Student: The target is a bacterial histidine phosphatase family protein, with this sequence: MKELCLVRHAKSSWKYPKLDDFERPLNKRGQKNAPFMGKILHQLEFTPDLIITSPASRAAMTARIFAFEIKYPLESILYLSSVYESNERNLIQLLRELDDNLEKIMLVGHNPALTHLANNIGDYPISNLPTSGVFCVALGITSWSGIKNNAGKLKYFEFPKKHA

The starting minibinder is: EDFEIYLVMVLEDLSGNKLYFFIIETEEGAYSYFAEVDKDGNIYLNNKPGLTKEIAEKIKEIIKKEQ

Tutor: Every structure and binding outcome we discuss is computed rather than measured.

Student: Which ranks higher, the binder with Y31→S or the starting design, our first reference?

Tutor: Neither; they look equivalent in the prediction. Both side chains only graze target L19 and E23, so the ring seems dispensable. The reference stands.

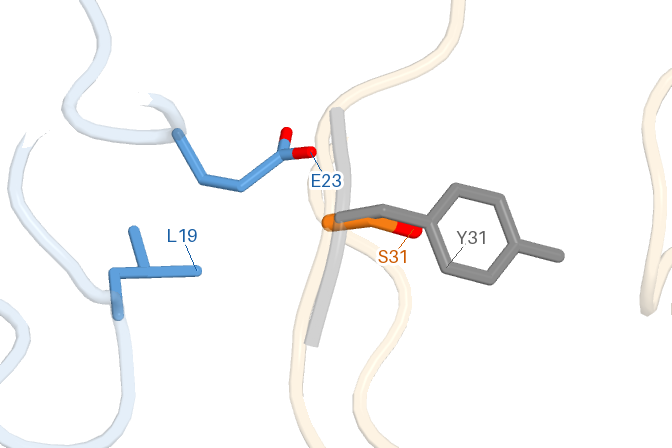
Y31→S beside target L19 and E23, with the old side chain gray, the new one orange and target residues blue. These views use one predicted model apiece and draw its polar contacts as dashes; some don't hold up in repeat predictions, and the text doesn't count them.

Student: Is M9→F/E12→L likely to harm binding?

Tutor: Yes, severely, the model suggests. Binder M9, on the first strand, lies against target Q31, P35, M61 and I65, while E12 just brushes target F68. The variant has no reliable placement. A rigid ring may not fit where flexible methionine does, but either mutation could be responsible.

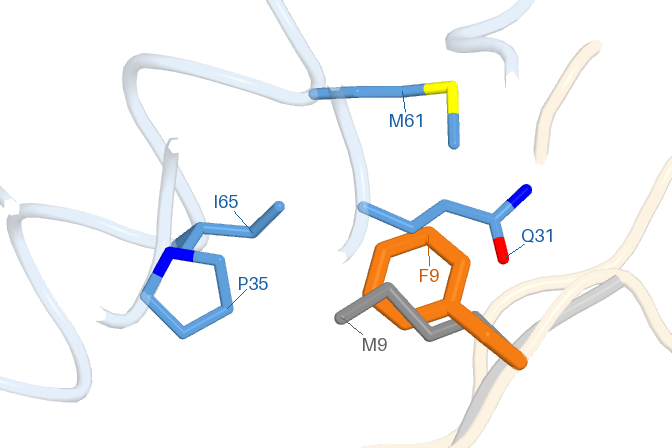
M9→F with target Q31, P35, M61 and I65.

Student: Does E12→Y/F21→V reduce the binder's hold?

Tutor: Yes, the predicted hold drops sharply, and no convincing complex forms. Binder F21, on the second strand, covers target M61, R64 and I65. Valine probably leaves that largely greasy patch underfilled, though the tyrosine may also matter.

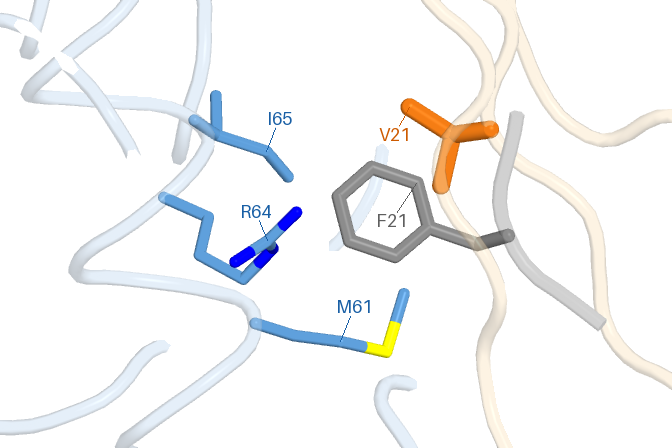
F21→V with target M61, R64 and I65.

Student: Does M9→A tighten or loosen the modelled complex?

Tutor: It loosens it greatly, leaving the binder's position uncertain. This mutation comes alone, so methionine itself matters. Alanine presumably cannot span the surface from target Q31 and P35 to M61 and I65.

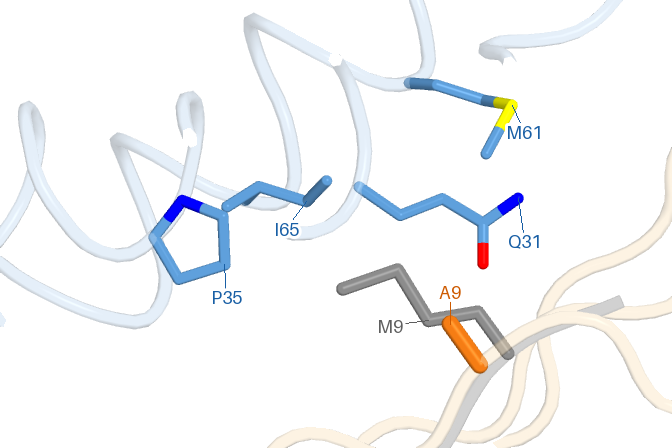
M9→A with target Q31, P35, M61 and I65.

Student: How does L11→E/I23→L rank against the reference?

Tutor: The reference is predicted to bind more strongly. Binder L11 nestles among target P35, I65 and F68. Glutamate loses I65 and, despite a salt bridge to target K39, sits near the negative target E69. Binder position 23 keeps target L19 and trades P25 for Y16. Charge on a hydrophobic patch is a plausible cost, though not isolated here.

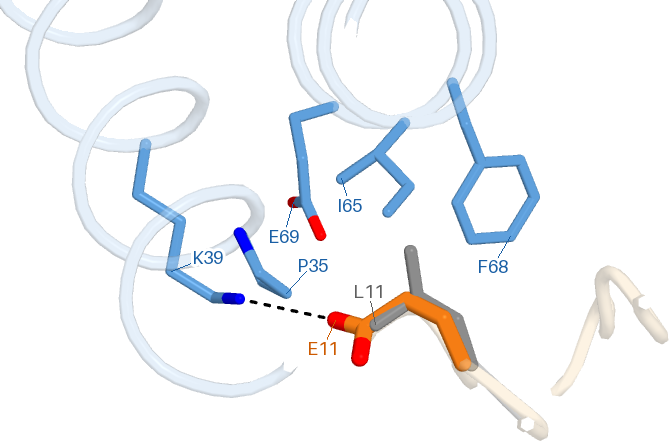
L11→E with target P35, K39, I65, F68 and E69.

Student: Is E36→L likely to be harmful?

Tutor: No, likely neutral. This third-strand position swaps contact with target L74 for F68, apparently an even trade. We keep the reference.

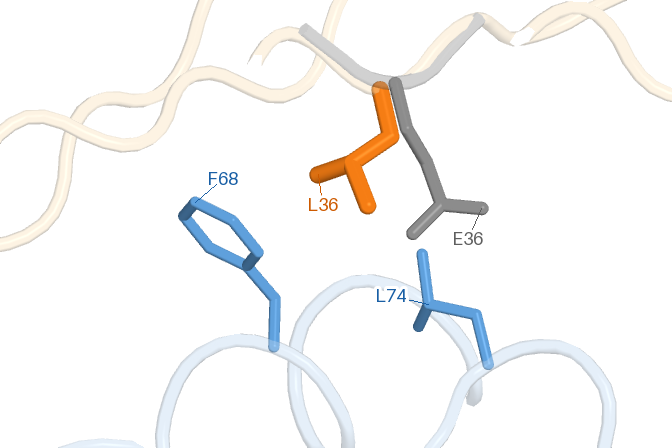
E36→L with target F68 and L74.

Student: Does K18→S weaken the hold?

Tutor: No, the predicted hold becomes firmer. Lysine and serine at this second-strand position both only skim target F68, so the contacts don't explain the gain. The variant becomes the reference.

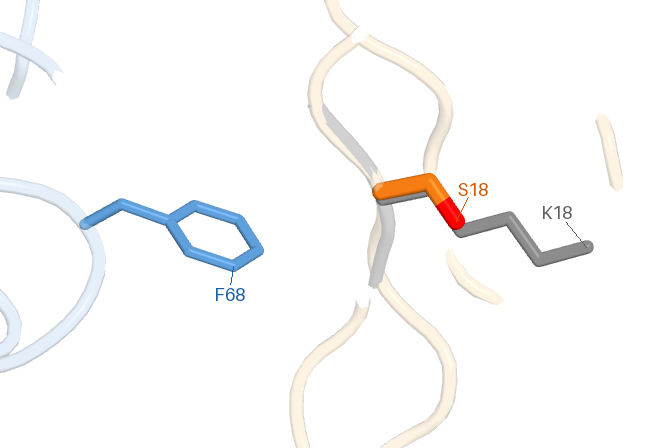
Binder K18→S near target F68.

Student: Does F21→V/F34→L make the modelled complex tighter or looser?

Tutor: Much looser, with no dependable binding arrangement. The binder gives up the F21 ring over target M61, R64 and I65, and the third-strand F34 ring against R64. Both variants containing V21 fare badly, which casts suspicion on it without isolating it.

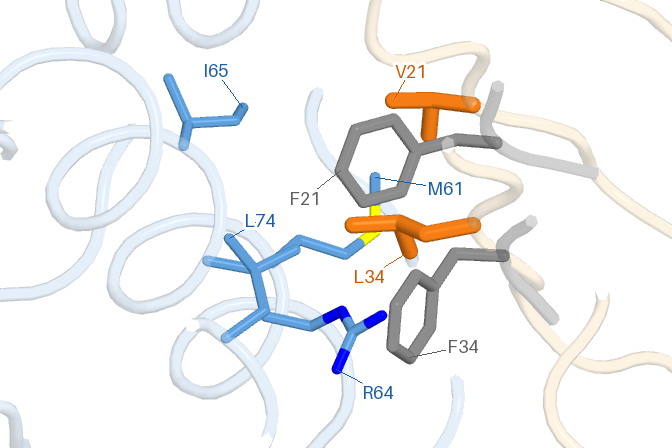
F21→V/F34→L with target M61, R64, I65 and L74.

Student: Which binds more strongly, A30→M/F34→E or the reference?

Tutor: The reference, by a wide predicted margin; the model cannot settle on a position for the variant. Binder A30, on the third strand, rests against target L19, where methionine may be too large. Glutamate might in principle pair with target R64, but it sacrifices the ring lying there. The two effects can't be separated.

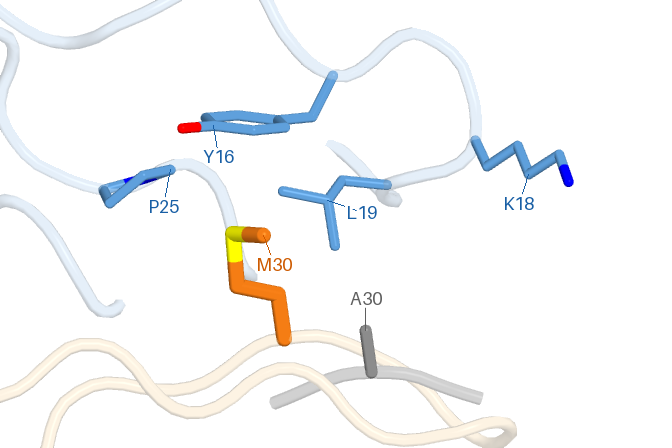
A30→M with target Y16, K18, L19 and P25.

Student: Is I23→V/A30→R likely to hurt?

Tutor: Yes, likely very harmful. Binder I23 touches target Y16, L19 and P25, whereas valine makes no lasting contact here. Arginine still meets target L19, but binder S32 loses its backbone hydrogen bond to target E23, and binder Y6 and E25 leave target Y16 and K18. Perhaps the long side chain pushes that target loop away.

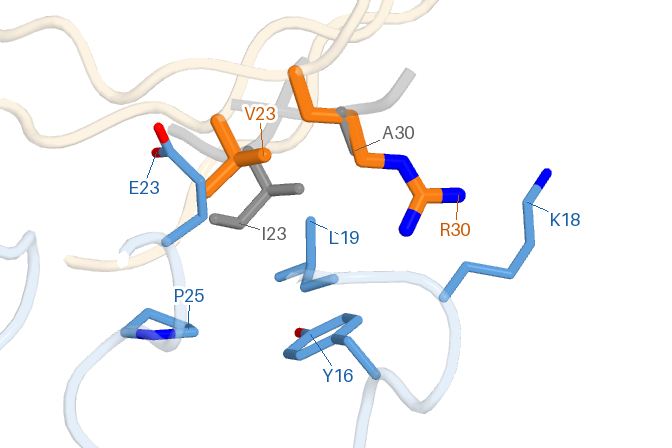
I23→V/A30→R with target Y16, K18, L19, E23 and P25.

Student: Does V8→L/K48→R reduce the hold?

Tutor: No, it is predicted to grow firmer. Binder V8, on the first strand, hardly reaches the target, while the longer leucine settles against target Y16, P25 and M61. Binder S32 gains a hydrogen bond to the target E23 backbone, although binder Y6 and E25 lose their contacts and E36 nears the similarly negative target E75. Loop position 48 stays clear of the target, so leucine filling a gap is the likelier explanation. Both mutations enter the reference.

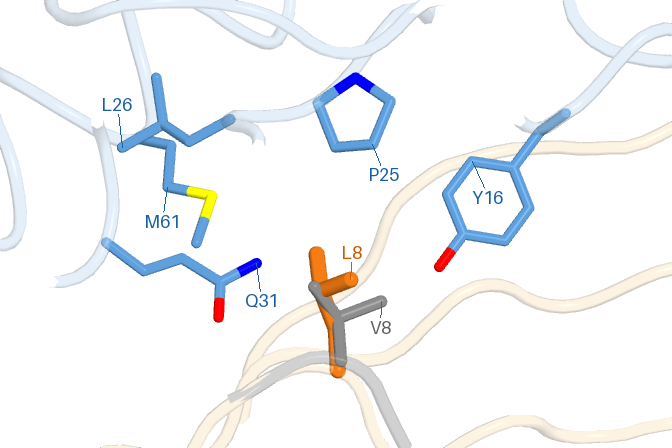
V8→L with target Y16, P25, L26, Q31 and M61.

Student: In the model, does F21→W/A30→I tighten or loosen the complex?

Tutor: It loosens it drastically, and no trustworthy pose remains. Both side chains grow, position 21 against target M61, R64 and I65, and position 30 against target K18 and L19. Either could be crowding its site.

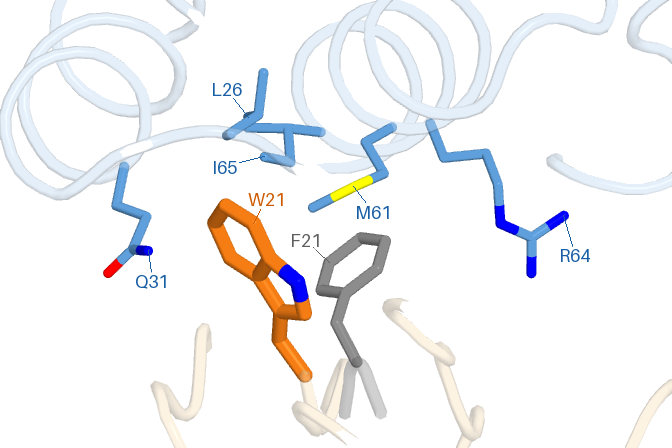
F21→W with target L26, Q31, M61, R64 and I65.

Student: Where does I23→V/F34→M rank?

Tutor: About level with the reference in the prediction, so it isn't adopted. Valine keeps target L19 and P25 and adds Y16; methionine keeps target R64 but loses L74. Elsewhere, binder Y6 regains target Y16 and E36 escapes target E75, while binder F21 loses R64 and S32 loses its bond to target S57. Valine's being tolerated here points toward A30→R as the trouble in their shared round.

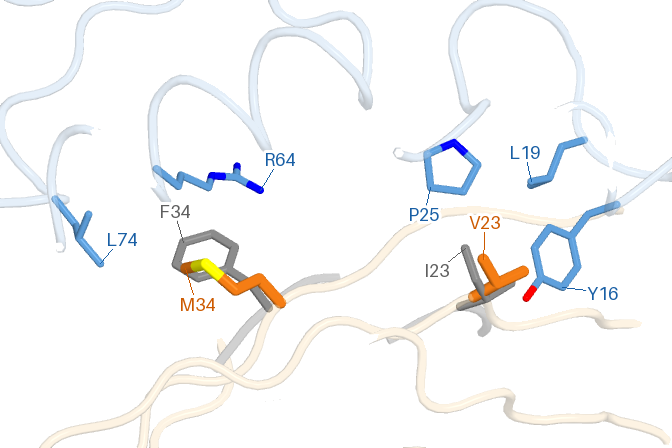
I23→V/F34→M with target Y16, L19, P25, R64 and L74.

Student: Is L11→T/S18→I likely to damage binding?

Tutor: Yes, the expected damage is large. Threonine retains target F68 but loses P35 and I65, and binder S32 drops its bond to the target E23 backbone. Binder position 18 remains marginal to F68. As with glutamate earlier, a more polar residue at 11 seems to cover less of the hydrophobic patch, though isoleucine may share the blame.

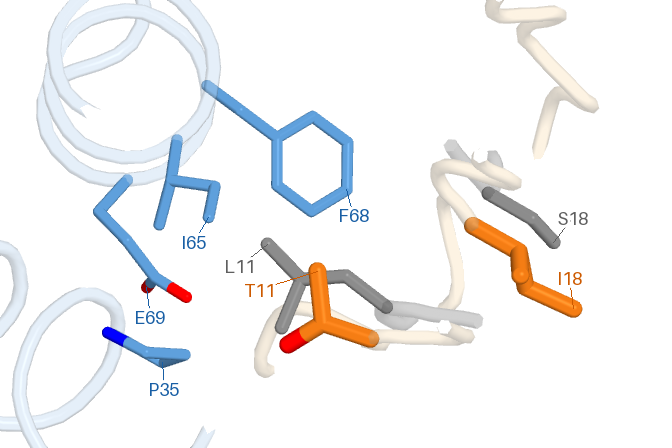
L11→T/S18→I with target P35, I65, F68 and E69.

Student: Does E12→S/S32→T lessen the hold?

Tutor: No, the computed hold strengthens. Threonine, on the third strand, preserves the backbone hydrogen bond to target E23, and its side chain bonds to target E23 and S57. It also presses against target P25 and S57, plausibly through its extra methyl. Binder L8 gains target Q31 and E25 regains target K18, while I23 releases target P25. Position 12 still only brushes target F68, so threonine looks the likelier contributor. The pair carries forward.

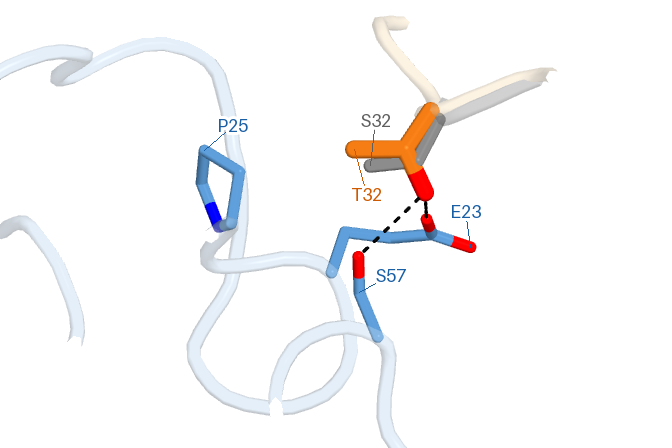
S32→T with target E23, P25 and S57.

Student: Does F34→Y/N46→Q tighten or loosen things?

Tutor: Neither; the modelled complex is about as tight. Tyrosine lies against target R64 and L74 just as phenylalanine does, with no evident benefit from its hydroxyl. Binder loop position 46 doesn't engage the target either way. The reference stays.

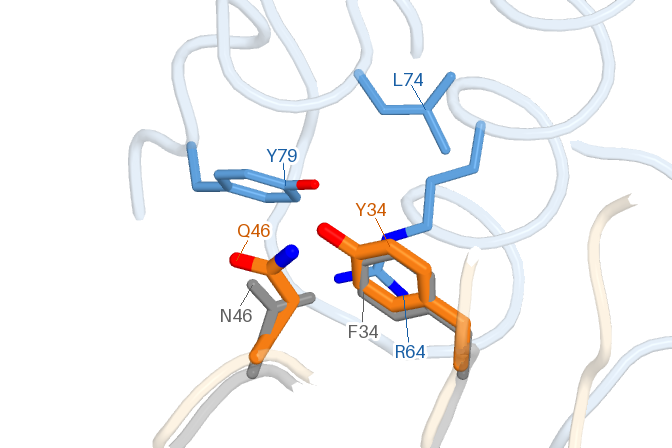
F34→Y/N46→Q with target R64, L74 and Y79.

Student: Which is stronger, A30→V or the reference?

Tutor: The reference is predicted to be far stronger. Valine keeps target L19 but loses K18. Binder I23, E25 and M9 also lose target L19, K18 and P35, respectively. Even modest extra bulk seems to unseat the binder, which fits the poor results with methionine, arginine and isoleucine here.

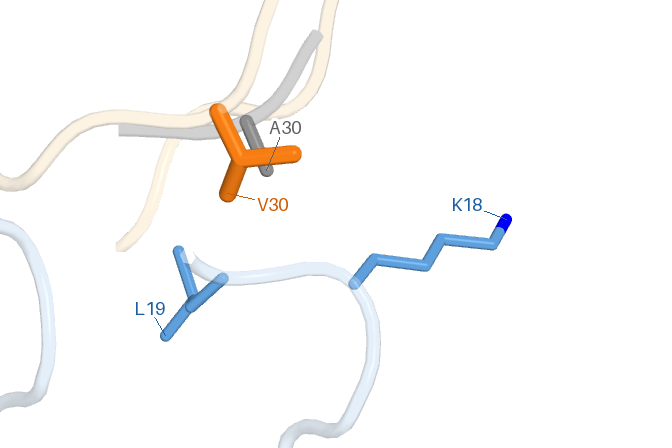
A30→V with target K18 and L19.

Student: Is N46→Q alone likely to be harmful?

Tutor: No, likely neutral. Neither amide maintains contact with the target, and binder L8 slipping off target Q31 has little apparent cost. The reference is retained.

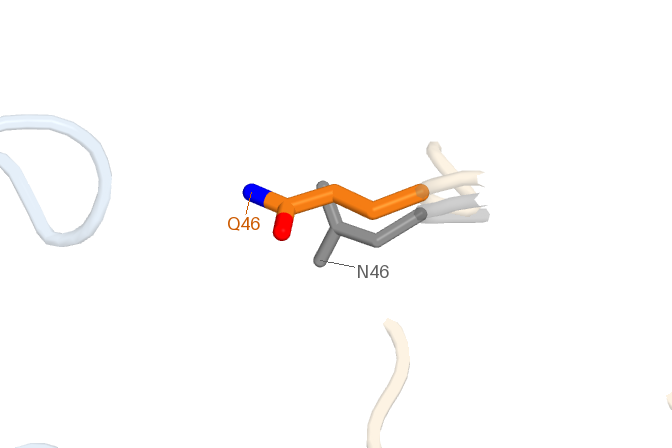
N46→Q, with no target residue close enough to draw.

Student: Which design is best overall?

Tutor: The one carrying V8→L/E12→S/K18→S/S32→T/K48→R. It ranks far above the start in predicted binding, with a confidently modelled interface. Its sequence is: EDFEIYLLMVLSDLSGNSLYFFIIETEEGAYTYFAEVDKDGNIYLNNRPGLTKEIAEKIKEIIKKEQ

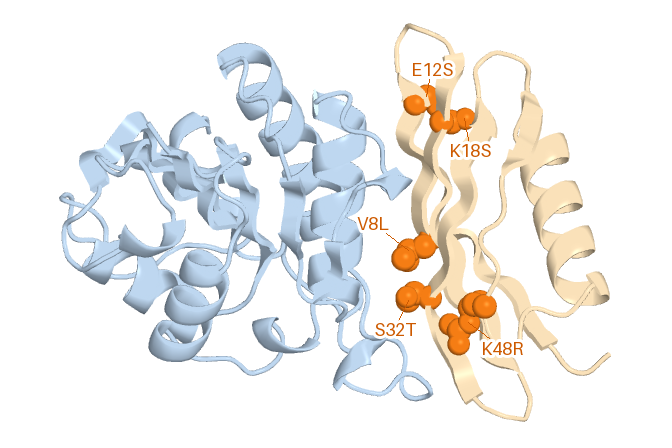
The final complex, with the target pale blue, the binder pale orange and side chains that differ from the start as orange spheres.

Student: What does this target want from a binder?

Tutor: The predictions favor a hydrophobic sheet face laid across the target's helices. Binder M9, L11 and F21 cover target P35, M61, R64, I65 and F68, with leucine at 8 reaching target P25, Q31 and M61. Binder L19 and F34 extend the face to target L74, and binder D13 and E25 form salt bridges with target K71 and K18, though binder L19, D13 and E25 are never varied.

Beside the target's loop, the predictions favor tiny alanine at binder position 30 and threonine at 32, bonding to target E23 and S57. Serines at 12 and 18 are retained without a clear contact explanation. Positions 31, 36 and 46 tolerate the changes tried, as does 23 with valine and 34 with tyrosine or methionine.

The predictions argue against enlarging position 30 or trimming 9 to alanine. Less certainly, since those mutations come in pairs, they also disfavor a ring at 9, polar residues at 11 and resizing the ring at 21.